Mutations in a nanobody designed against FliS

The target is the bacterial flagellar secretion chaperone FliS.

Target sequence: MDNYKSIQIETATPERLLLMLYDGAIRFLNVAIQAIEDKQIETTHNNLLKAEAIIIELMSVLNFEVGGEISKNLFSLYDFMYRHLVQANIKKDADMVREVVGLLSDLRKTWAEAAIIAGQMRKDGKLGEQPGPTTGAITFAG

Starting nanobody, numbered sequentially along the chain: DVQLQESGGGLVQAGGSLRLSCAASGSISKFLALGWWRQAPGKEREFVARIYPGIGISLADSVKGRFTISIDSAENTLALQMNRLKPEDTAVYYCFAILKDSYWGQGTQVTVSS

Modelled complex:
Amino acid sequence: MDNYKSIQIETATPERLLLMLYDGAIRFLNVAIQAIEDKQIETTHNNLLKAEAIIIELMSVLNFEVGGEISKNLFSLYDFMYRHLVQANIKKDADMVREVVGLLSDLRKTWAEAAIIAGQMRKDGKLGEQPGPTTGAITFAG
Amino acid sequence: DVQLQESGGGLVQAGGSLRLSCAASGSISKFLALGWWRQAPGKEREFVARIYPGIGISLADSVKGRFTISIDSAENTLALQMNRLKPEDTAVYYCFAILKDSYWGQGTQVTVSS
Repeated sequence: MDNYKSIQIETATPERLLLMLYDGAIRFLNVAIQAIEDKQIETTHNNLLKAEAIIIELMSVLNFEVGGEISKNLFSLYDFMYRHLVQANIKKDADMVREVVGLLSDLRKTWAEAAIIAGQMRKDGKLGEQPGPTTGAITFAG
Repeated sequence: DVQLQESGGGLVQAGGSLRLSCAASGSISKFLALGWWRQAPGKEREFVARIYPGIGISLADSVKGRFTISIDSAENTLALQMNRLKPEDTAVYYCFAILKDSYWGQGTQVTVSS
């Protein structure tokens, strides 16, 4: 049976794809924290690099035309996270990694709330309305 | 660079209130995130509250409903209103901020007596 139409409909929404990136980064960082504490140098390095790659992806999906100043601030915050993780890897400092987990978790919560609102707008037939400045700062081009 | 100075700490009885302030060099509205951490004697530093200007606020579970974080643009300060204080809130409270890098204040002592 051809599920092409079903597969296209079941593709994660832009908001859900964003949350999956956050979850992936947080997961890699938590592994890195444990690896630092266990003095597993290679595991620490590999998982920090994977999280750093996700942060670069998050920077690449920012929409500066819609998000304006919020997108600029998010870009700078992601840049801080990236640089902070590079230093955490050099120093093998789990507290620096925990700091980035905290920032990502806060932002994930913000986007999860925005995703609920966007989903309700689609159900109510309000798909043409602009999302608020926070949700408009990060979009997947469809 | 960025300098942060806390004030407003002190001794208070359980159930009481304190308001901490953090003065920043430079315009506080330009920061990406600002917040408060605390460290009790013999314990690891722990997160208390963080504000992302224009985006949102995060509070540690242990202080939700009791503490409020805010920015006063006119005074160029970060504030932490602490209500219904408990002895376990006793700690040195540190202001922190993120601009290009992370920056920390010197800390202010809060002591909550039973």

All structures and effects on binding described here are computational predictions, and none has been measured.

1. The first variant carries Y52K, in CDR2. In the starting design, our initial reference, the tyrosine lies against FliS L77, L103 and D106 and hydrogen-bonds to D106. The variant underperforms in silico and is dropped. It has no reliably placed complex to inspect, but a flexible, charged lysine is probably a poor substitute for a ring beside two leucines, even with an aspartate nearby.

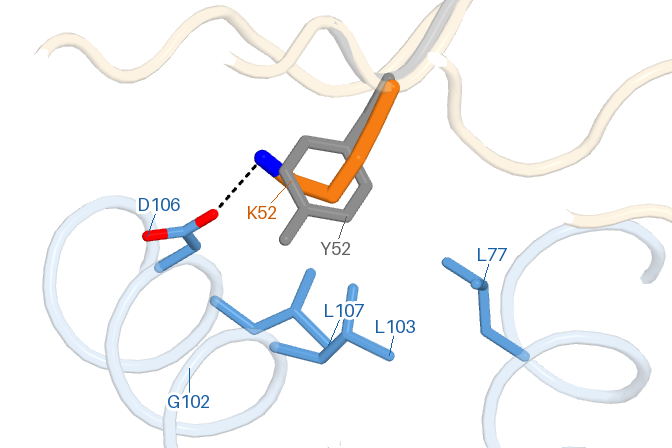
Y52K near FliS L77, L103 and D106, with the old side chain gray, the new one orange and target residues blue. In every panel, a dashed line is a polar contact in that particular model; a bond that most other predictions lack is treated as absent in the text.

2. G56I adds a side chain to a CDR2 position that has no steady contact with the target. This mutation is computed to be favorable, and the variant becomes the reference. The isoleucine rests against FliS D106 and T110, so the gain plausibly comes from covering helix surface that glycine cannot reach.

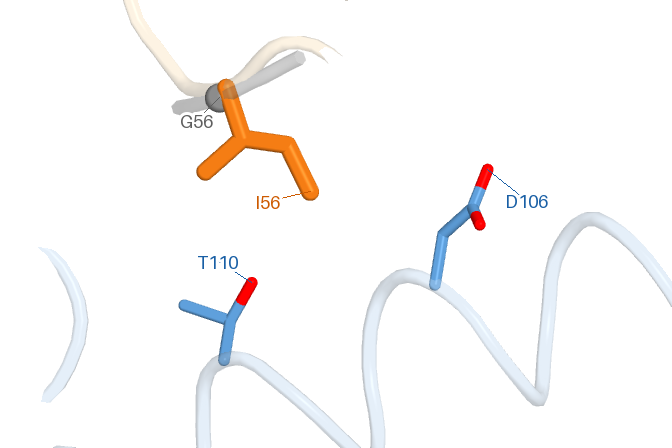
G56I beside FliS D106 and T110.

3. In CDR1, L32G removes a leucine that sits against FliS S76 and L77. The variant comes out ahead in the prediction and takes over as the reference. G32 only grazes FliS N73 and L77, but contacts shift around it. The backbone of binder S29 now hydrogen-bonds to FliS N73, and binder Y52 and I55 reach FliS L107 and T110, respectively. Binder I56 leaves T110, and framework K64 is no longer near the like charge of FliS K109. Removing bulk may let the nanobody settle more comfortably.

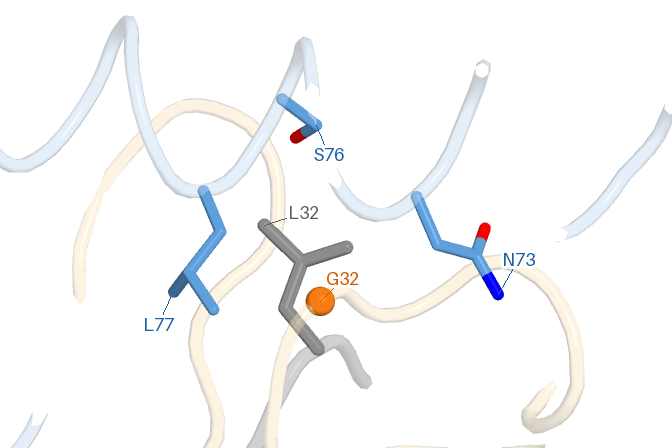
L32G with FliS N73, S76 and L77.

4. D101P replaces the CDR3 aspartate that forms a salt bridge with FliS R83. By the score it is far inferior, and the reference stands. No dependable binding mode emerges. Proline removes the charge and also restricts the backbone, and either effect could be responsible.

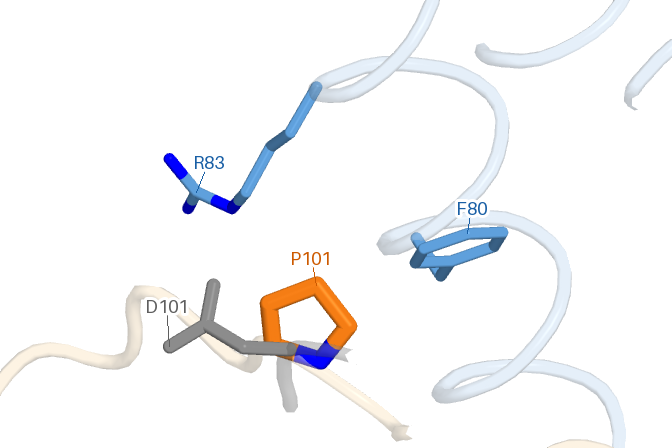
D101P near FliS F80 and R83.

5. F31N changes a CDR1 phenylalanine that only brushes FliS N73. The variant falls far behind in the prediction and is discarded. The asparagine makes slight contact with FliS E69 and N73, and the backbone hydrogen bond to N73 passes from binder S29 to P53. In CDR3, I98 loses its contact with FliS L77, and L99 its backbone hydrogen bond to FliS S76. Such scattered changes suggest that the phenylalanine helps hold the binding loops in position.

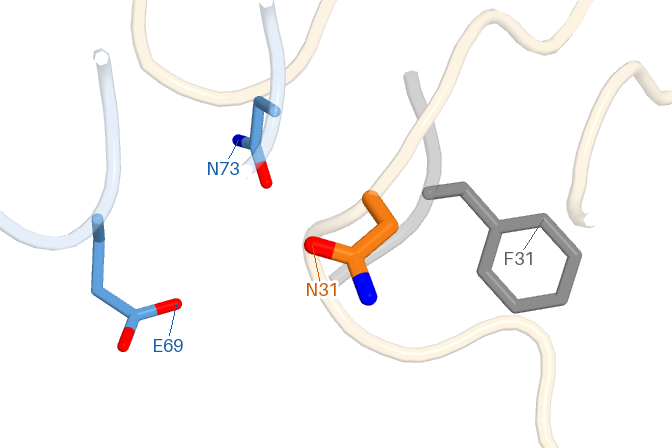
F31N beside FliS E69 and N73.

6. Next is S58D, at a CDR2 serine that touches FliS D106 and hydrogen-bonds to it. The mutation is computed to be strongly unfavorable, so serine stays. The resulting complex is too uncertain to read, though exchanging a hydrogen-bond donor for a carboxylate next to D106 would be expected to cause repulsion.

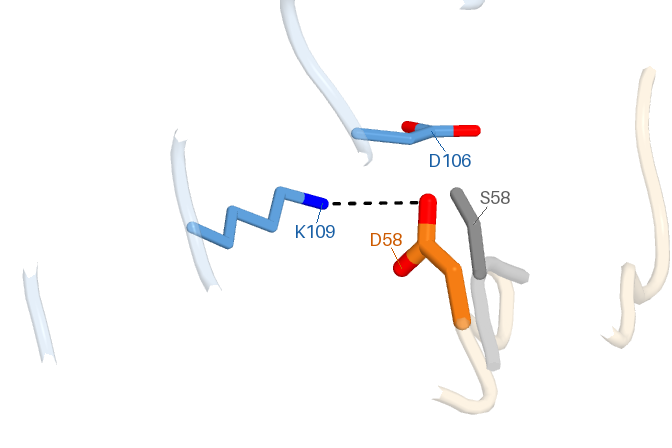
S58D with FliS D106 and K109.

7. R50Q alters the CDR2 arginine that lies along FliS L103 and forms a salt bridge with D106. This variant underperforms badly in silico and is set aside. It finds no well-defined position on the target. Glutamine is shorter and neutral, which makes loss of the charge pair the likeliest explanation.

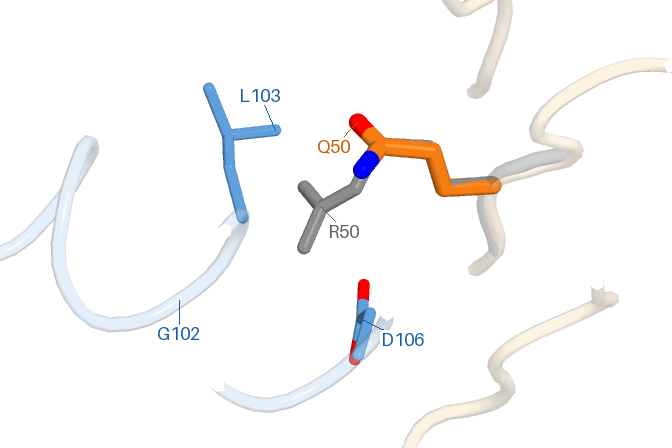
R50Q, laid onto the earlier design's pose, with FliS G102, L103 and D106.

8. S58R puts a positive charge in place of the CDR2 serine that hydrogen-bonds to FliS D106. It comes out far behind the reference in the prediction and is not kept. There is no trustworthy geometry to examine. With both aspartate and arginine doing poorly, the position seems to need a small, neutral hydrogen-bonding group more than a complementary charge.

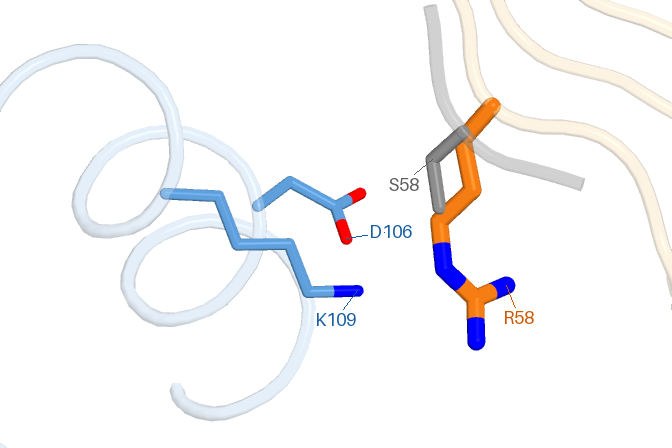
S58R with FliS D106 and K109.

9. I56V trims one carbon from the CDR2 isoleucine, which in the current reference leans on FliS K109. The two designs are about level by the score, and isoleucine is retained. Valine makes only glancing contacts with FliS D106, L107 and T110. A smaller branched side chain apparently serves as well, without needing the K109 contact.

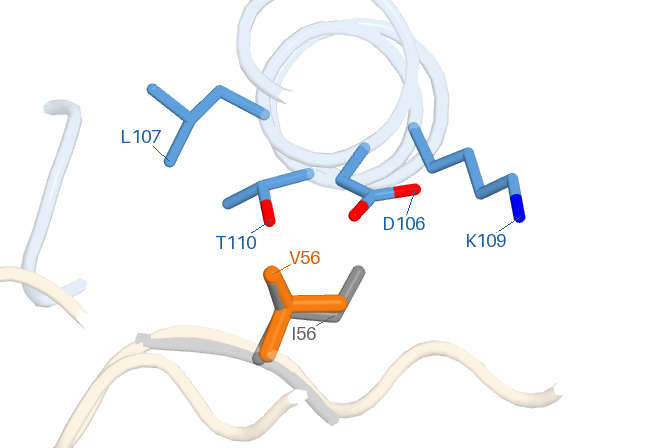
I56V among FliS D106, L107, K109 and T110.

10. G32F places an aromatic ring at the CDR1 glycine that lightly touches FliS N73 and L77. The change is computed to be highly unfavorable, and glycine remains. The nanobody can no longer be placed with any certainty. Since glycine beats both leucine and phenylalanine here, a bulky side chain probably obstructs the preferred approach to the helix.

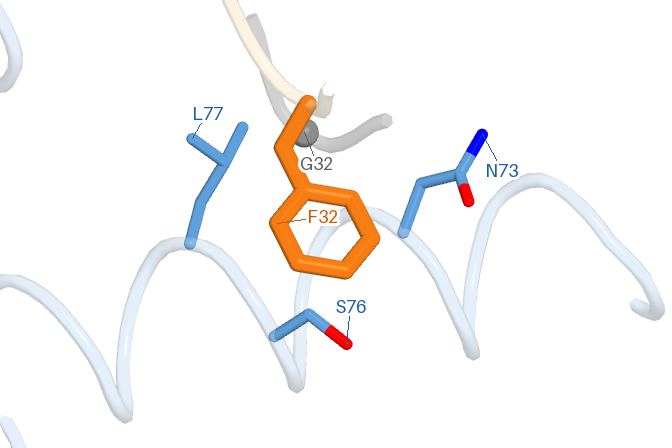
G32F near FliS N73, S76 and L77.

11. I55T changes a CDR2 isoleucine nestled against FliS I70, L74 and T110. In silico the variant underperforms by a wide margin, leaving the reference unchanged. Its binding mode is unresolved. Threonine keeps the branching but is smaller and more polar, so it presumably covers this largely hydrophobic patch poorly.

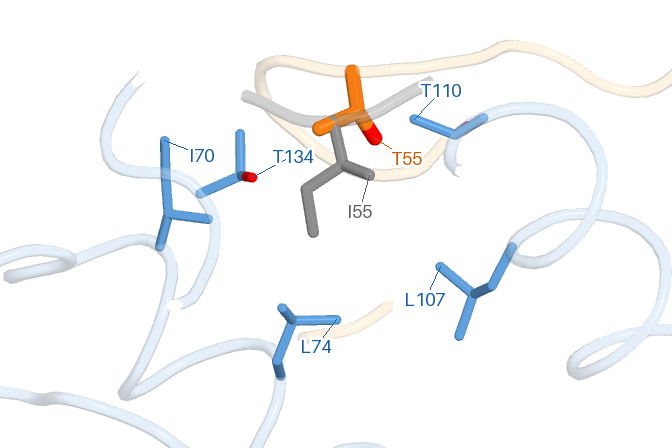
I55T with FliS I70, L74, L107, T110 and T134.

12. K100H is in CDR3, where the lysine engages the target only through a backbone hydrogen bond to FliS R83. The variant is superior by the score and becomes the reference. Histidine keeps that bond, lies against FliS F75, S76 and D79, and hydrogen-bonds to D79, while binder L99 loses its backbone bond to S76. A compact, flat ring probably fits this helix surface better than a mobile lysine does.

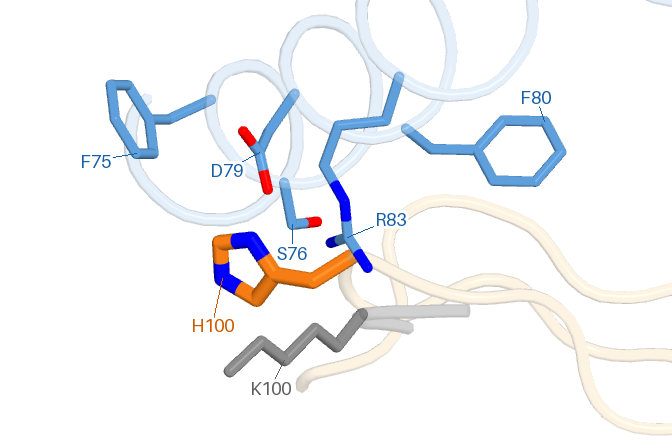
K100H beside FliS F75, S76, D79 and R83.

13. Next door in CDR3, L99N replaces a leucine that makes only marginal contact with FliS S76. It outperforms the reference in silico and is carried forward. The asparagine's own contact with S76 is just as marginal, but binder H100 gains a backbone-to-backbone hydrogen bond with that serine. The benefit may therefore be indirect, with asparagine allowing a loop conformation that presents its neighbor better.

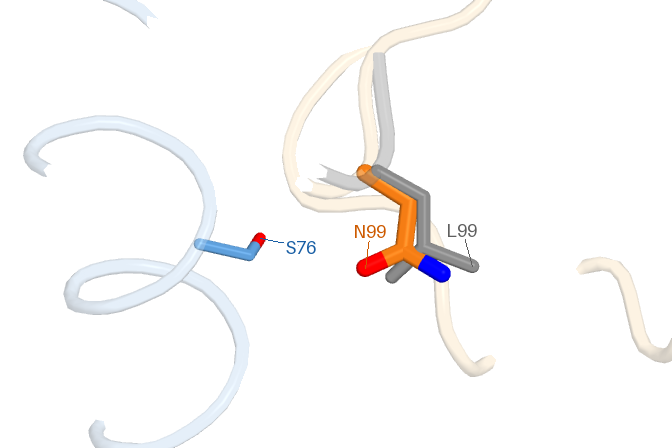
L99N next to FliS S76.

14. F31D puts an acid in place of the CDR1 phenylalanine that skims FliS N73. The prediction leaves this variant far behind, and it is dropped. No credible complex is obtained, so contacts cannot explain the result. Neutral asparagine also does poorly here, which points to loss of the large hydrophobic ring more than to the added charge.

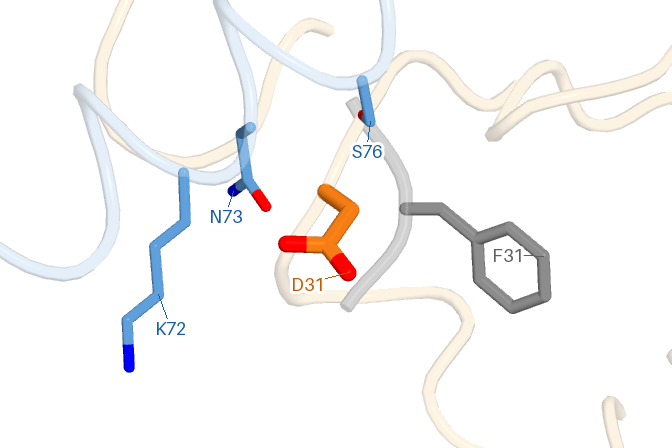
F31D, laid onto the earlier design's pose, with FliS K72, N73 and S76.

15. I56V comes up again, now with H100 and N99 in the binder and the isoleucine still resting on FliS K109. It is computed to be roughly neutral, so the reference holds. Valine just reaches FliS D106 and T110. The same outcome in two backgrounds suggests some latitude in side-chain size at this position.

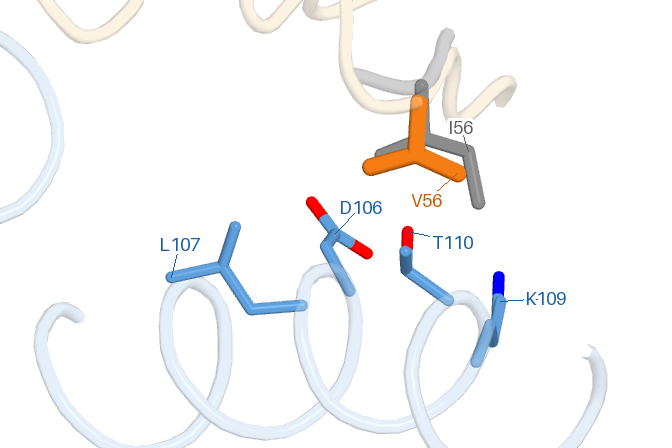
I56V with FliS D106, L107, K109 and T110.

16. Y52F removes the hydroxyl from the CDR2 tyrosine, which contacts FliS L77, L103, D106 and L107 and hydrogen-bonds to D106. The variant performs about as well as the reference in silico, and tyrosine is kept. Phenylalanine preserves the packing without the hydrogen bond, while binder R50 gains a bond to the backbone of FliS G102 and binder I55 reaches FliS L107. Taken with Y52K, this suggests that the ring matters most, and that the hydroxyl is dispensable or its loss compensated.

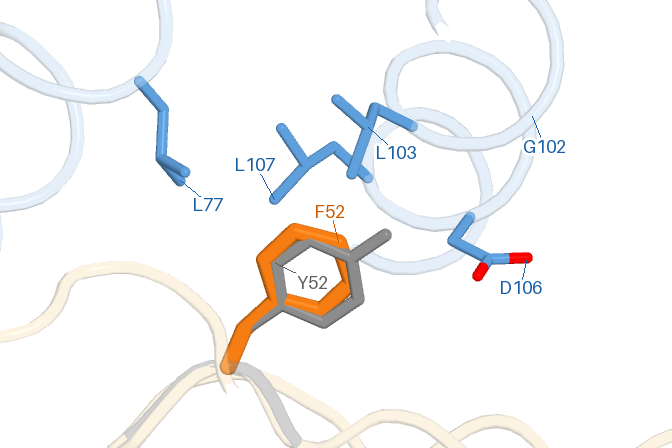
Y52F among FliS L77, G102, L103, D106 and L107.

17. G54Q gives a side chain to a CDR2 glycine in faint contact with FliS I70 and T134. It comes out about even in the prediction and is not adopted. Glutamine settles against I70, but the added contact brings no evident gain, perhaps because a flexible polar side chain offers little to an isoleucine.

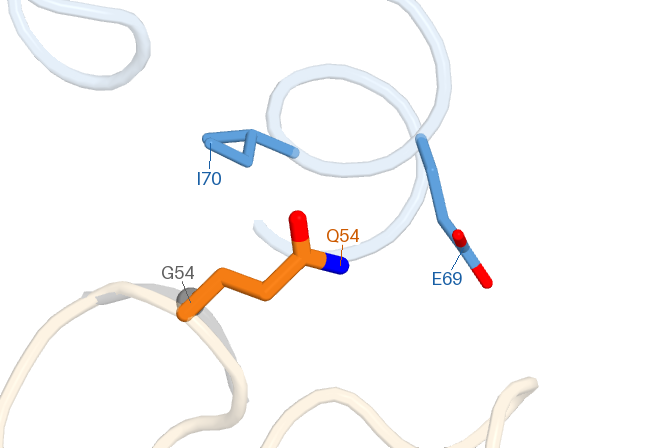
G54Q near FliS E69 and I70.

18. H100F exchanges rings in CDR3. The histidine covers FliS F75, S76 and D79, hydrogen-bonds to D79, and bonds through its backbone to S76 and R83. By the score there is little to choose between them, and histidine stays. Phenylalanine retains the packing and the backbone bond to R83 but lacks the bonds to D79 and S76. Ring packing thus looks like the main advantage over lysine.

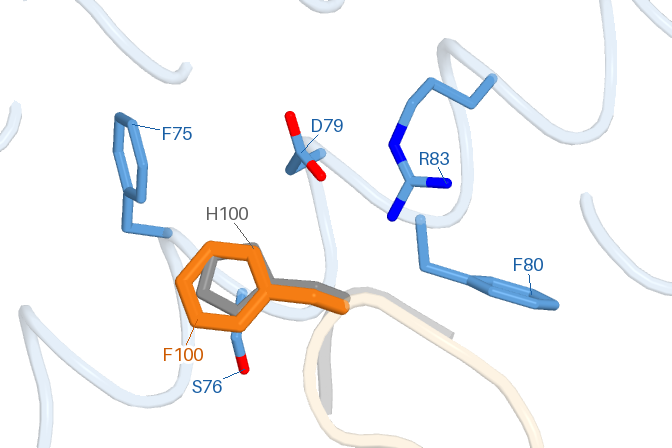
H100F beside FliS F75, S76, D79 and R83.

The best design overall is variant 13, which combines L32G, G56I, L99N and K100H. It comes out far ahead of the starting nanobody in the prediction, and its interface is modelled with confidence.

Final sequence: DVQLQESGGGLVQAGGSLRLSCAASGSISKFGALGWWRQAPGKEREFVARIYPGIIISLADSVKGRFTISIDSAENTLALQMNRLKPEDTAVYYCFAINHDSYWGQGTQVTVSS

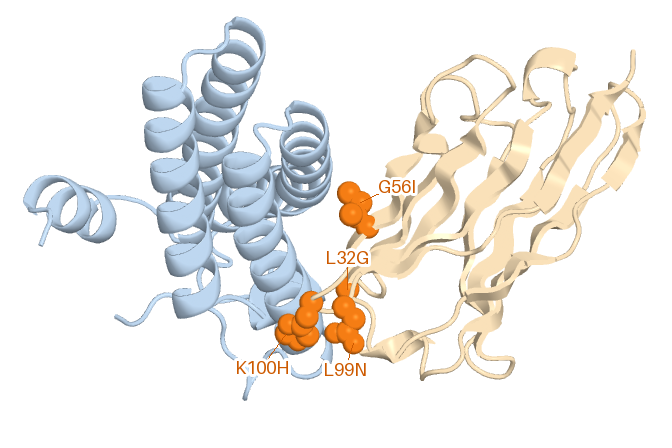
The final complex, with FliS pale blue, the nanobody pale orange and the side chains that differ from the start as orange spheres.

Against this helical face of FliS, the predictions favor hydrophobic packing flanked by matched charges. An aromatic ring at binder position 52, either tyrosine or phenylalanine, covers FliS L77, L103 and L107. Binder I55 covers FliS I70 and L74, and binder I98 and S102, neither of them varied, meet FliS F80. The polar anchors are binder R50 and S58 at FliS D106, and binder D101 at FliS R83.

Around that core, the predictions prefer glycine at binder position 32, isoleucine or valine at 56, asparagine over leucine at 99, and histidine or phenylalanine at 100 to lie along FliS F75, S76 and D79. Position 54 accepts either glycine or glutamine. They disfavor bulk at 32, lysine at 52, threonine at 55, a charge of either sign at 58, and the substitutions that remove the salt bridges at 50 and 101. They also favor keeping binder F31 over a small polar or acidic residue, even though it makes very little contact with the target.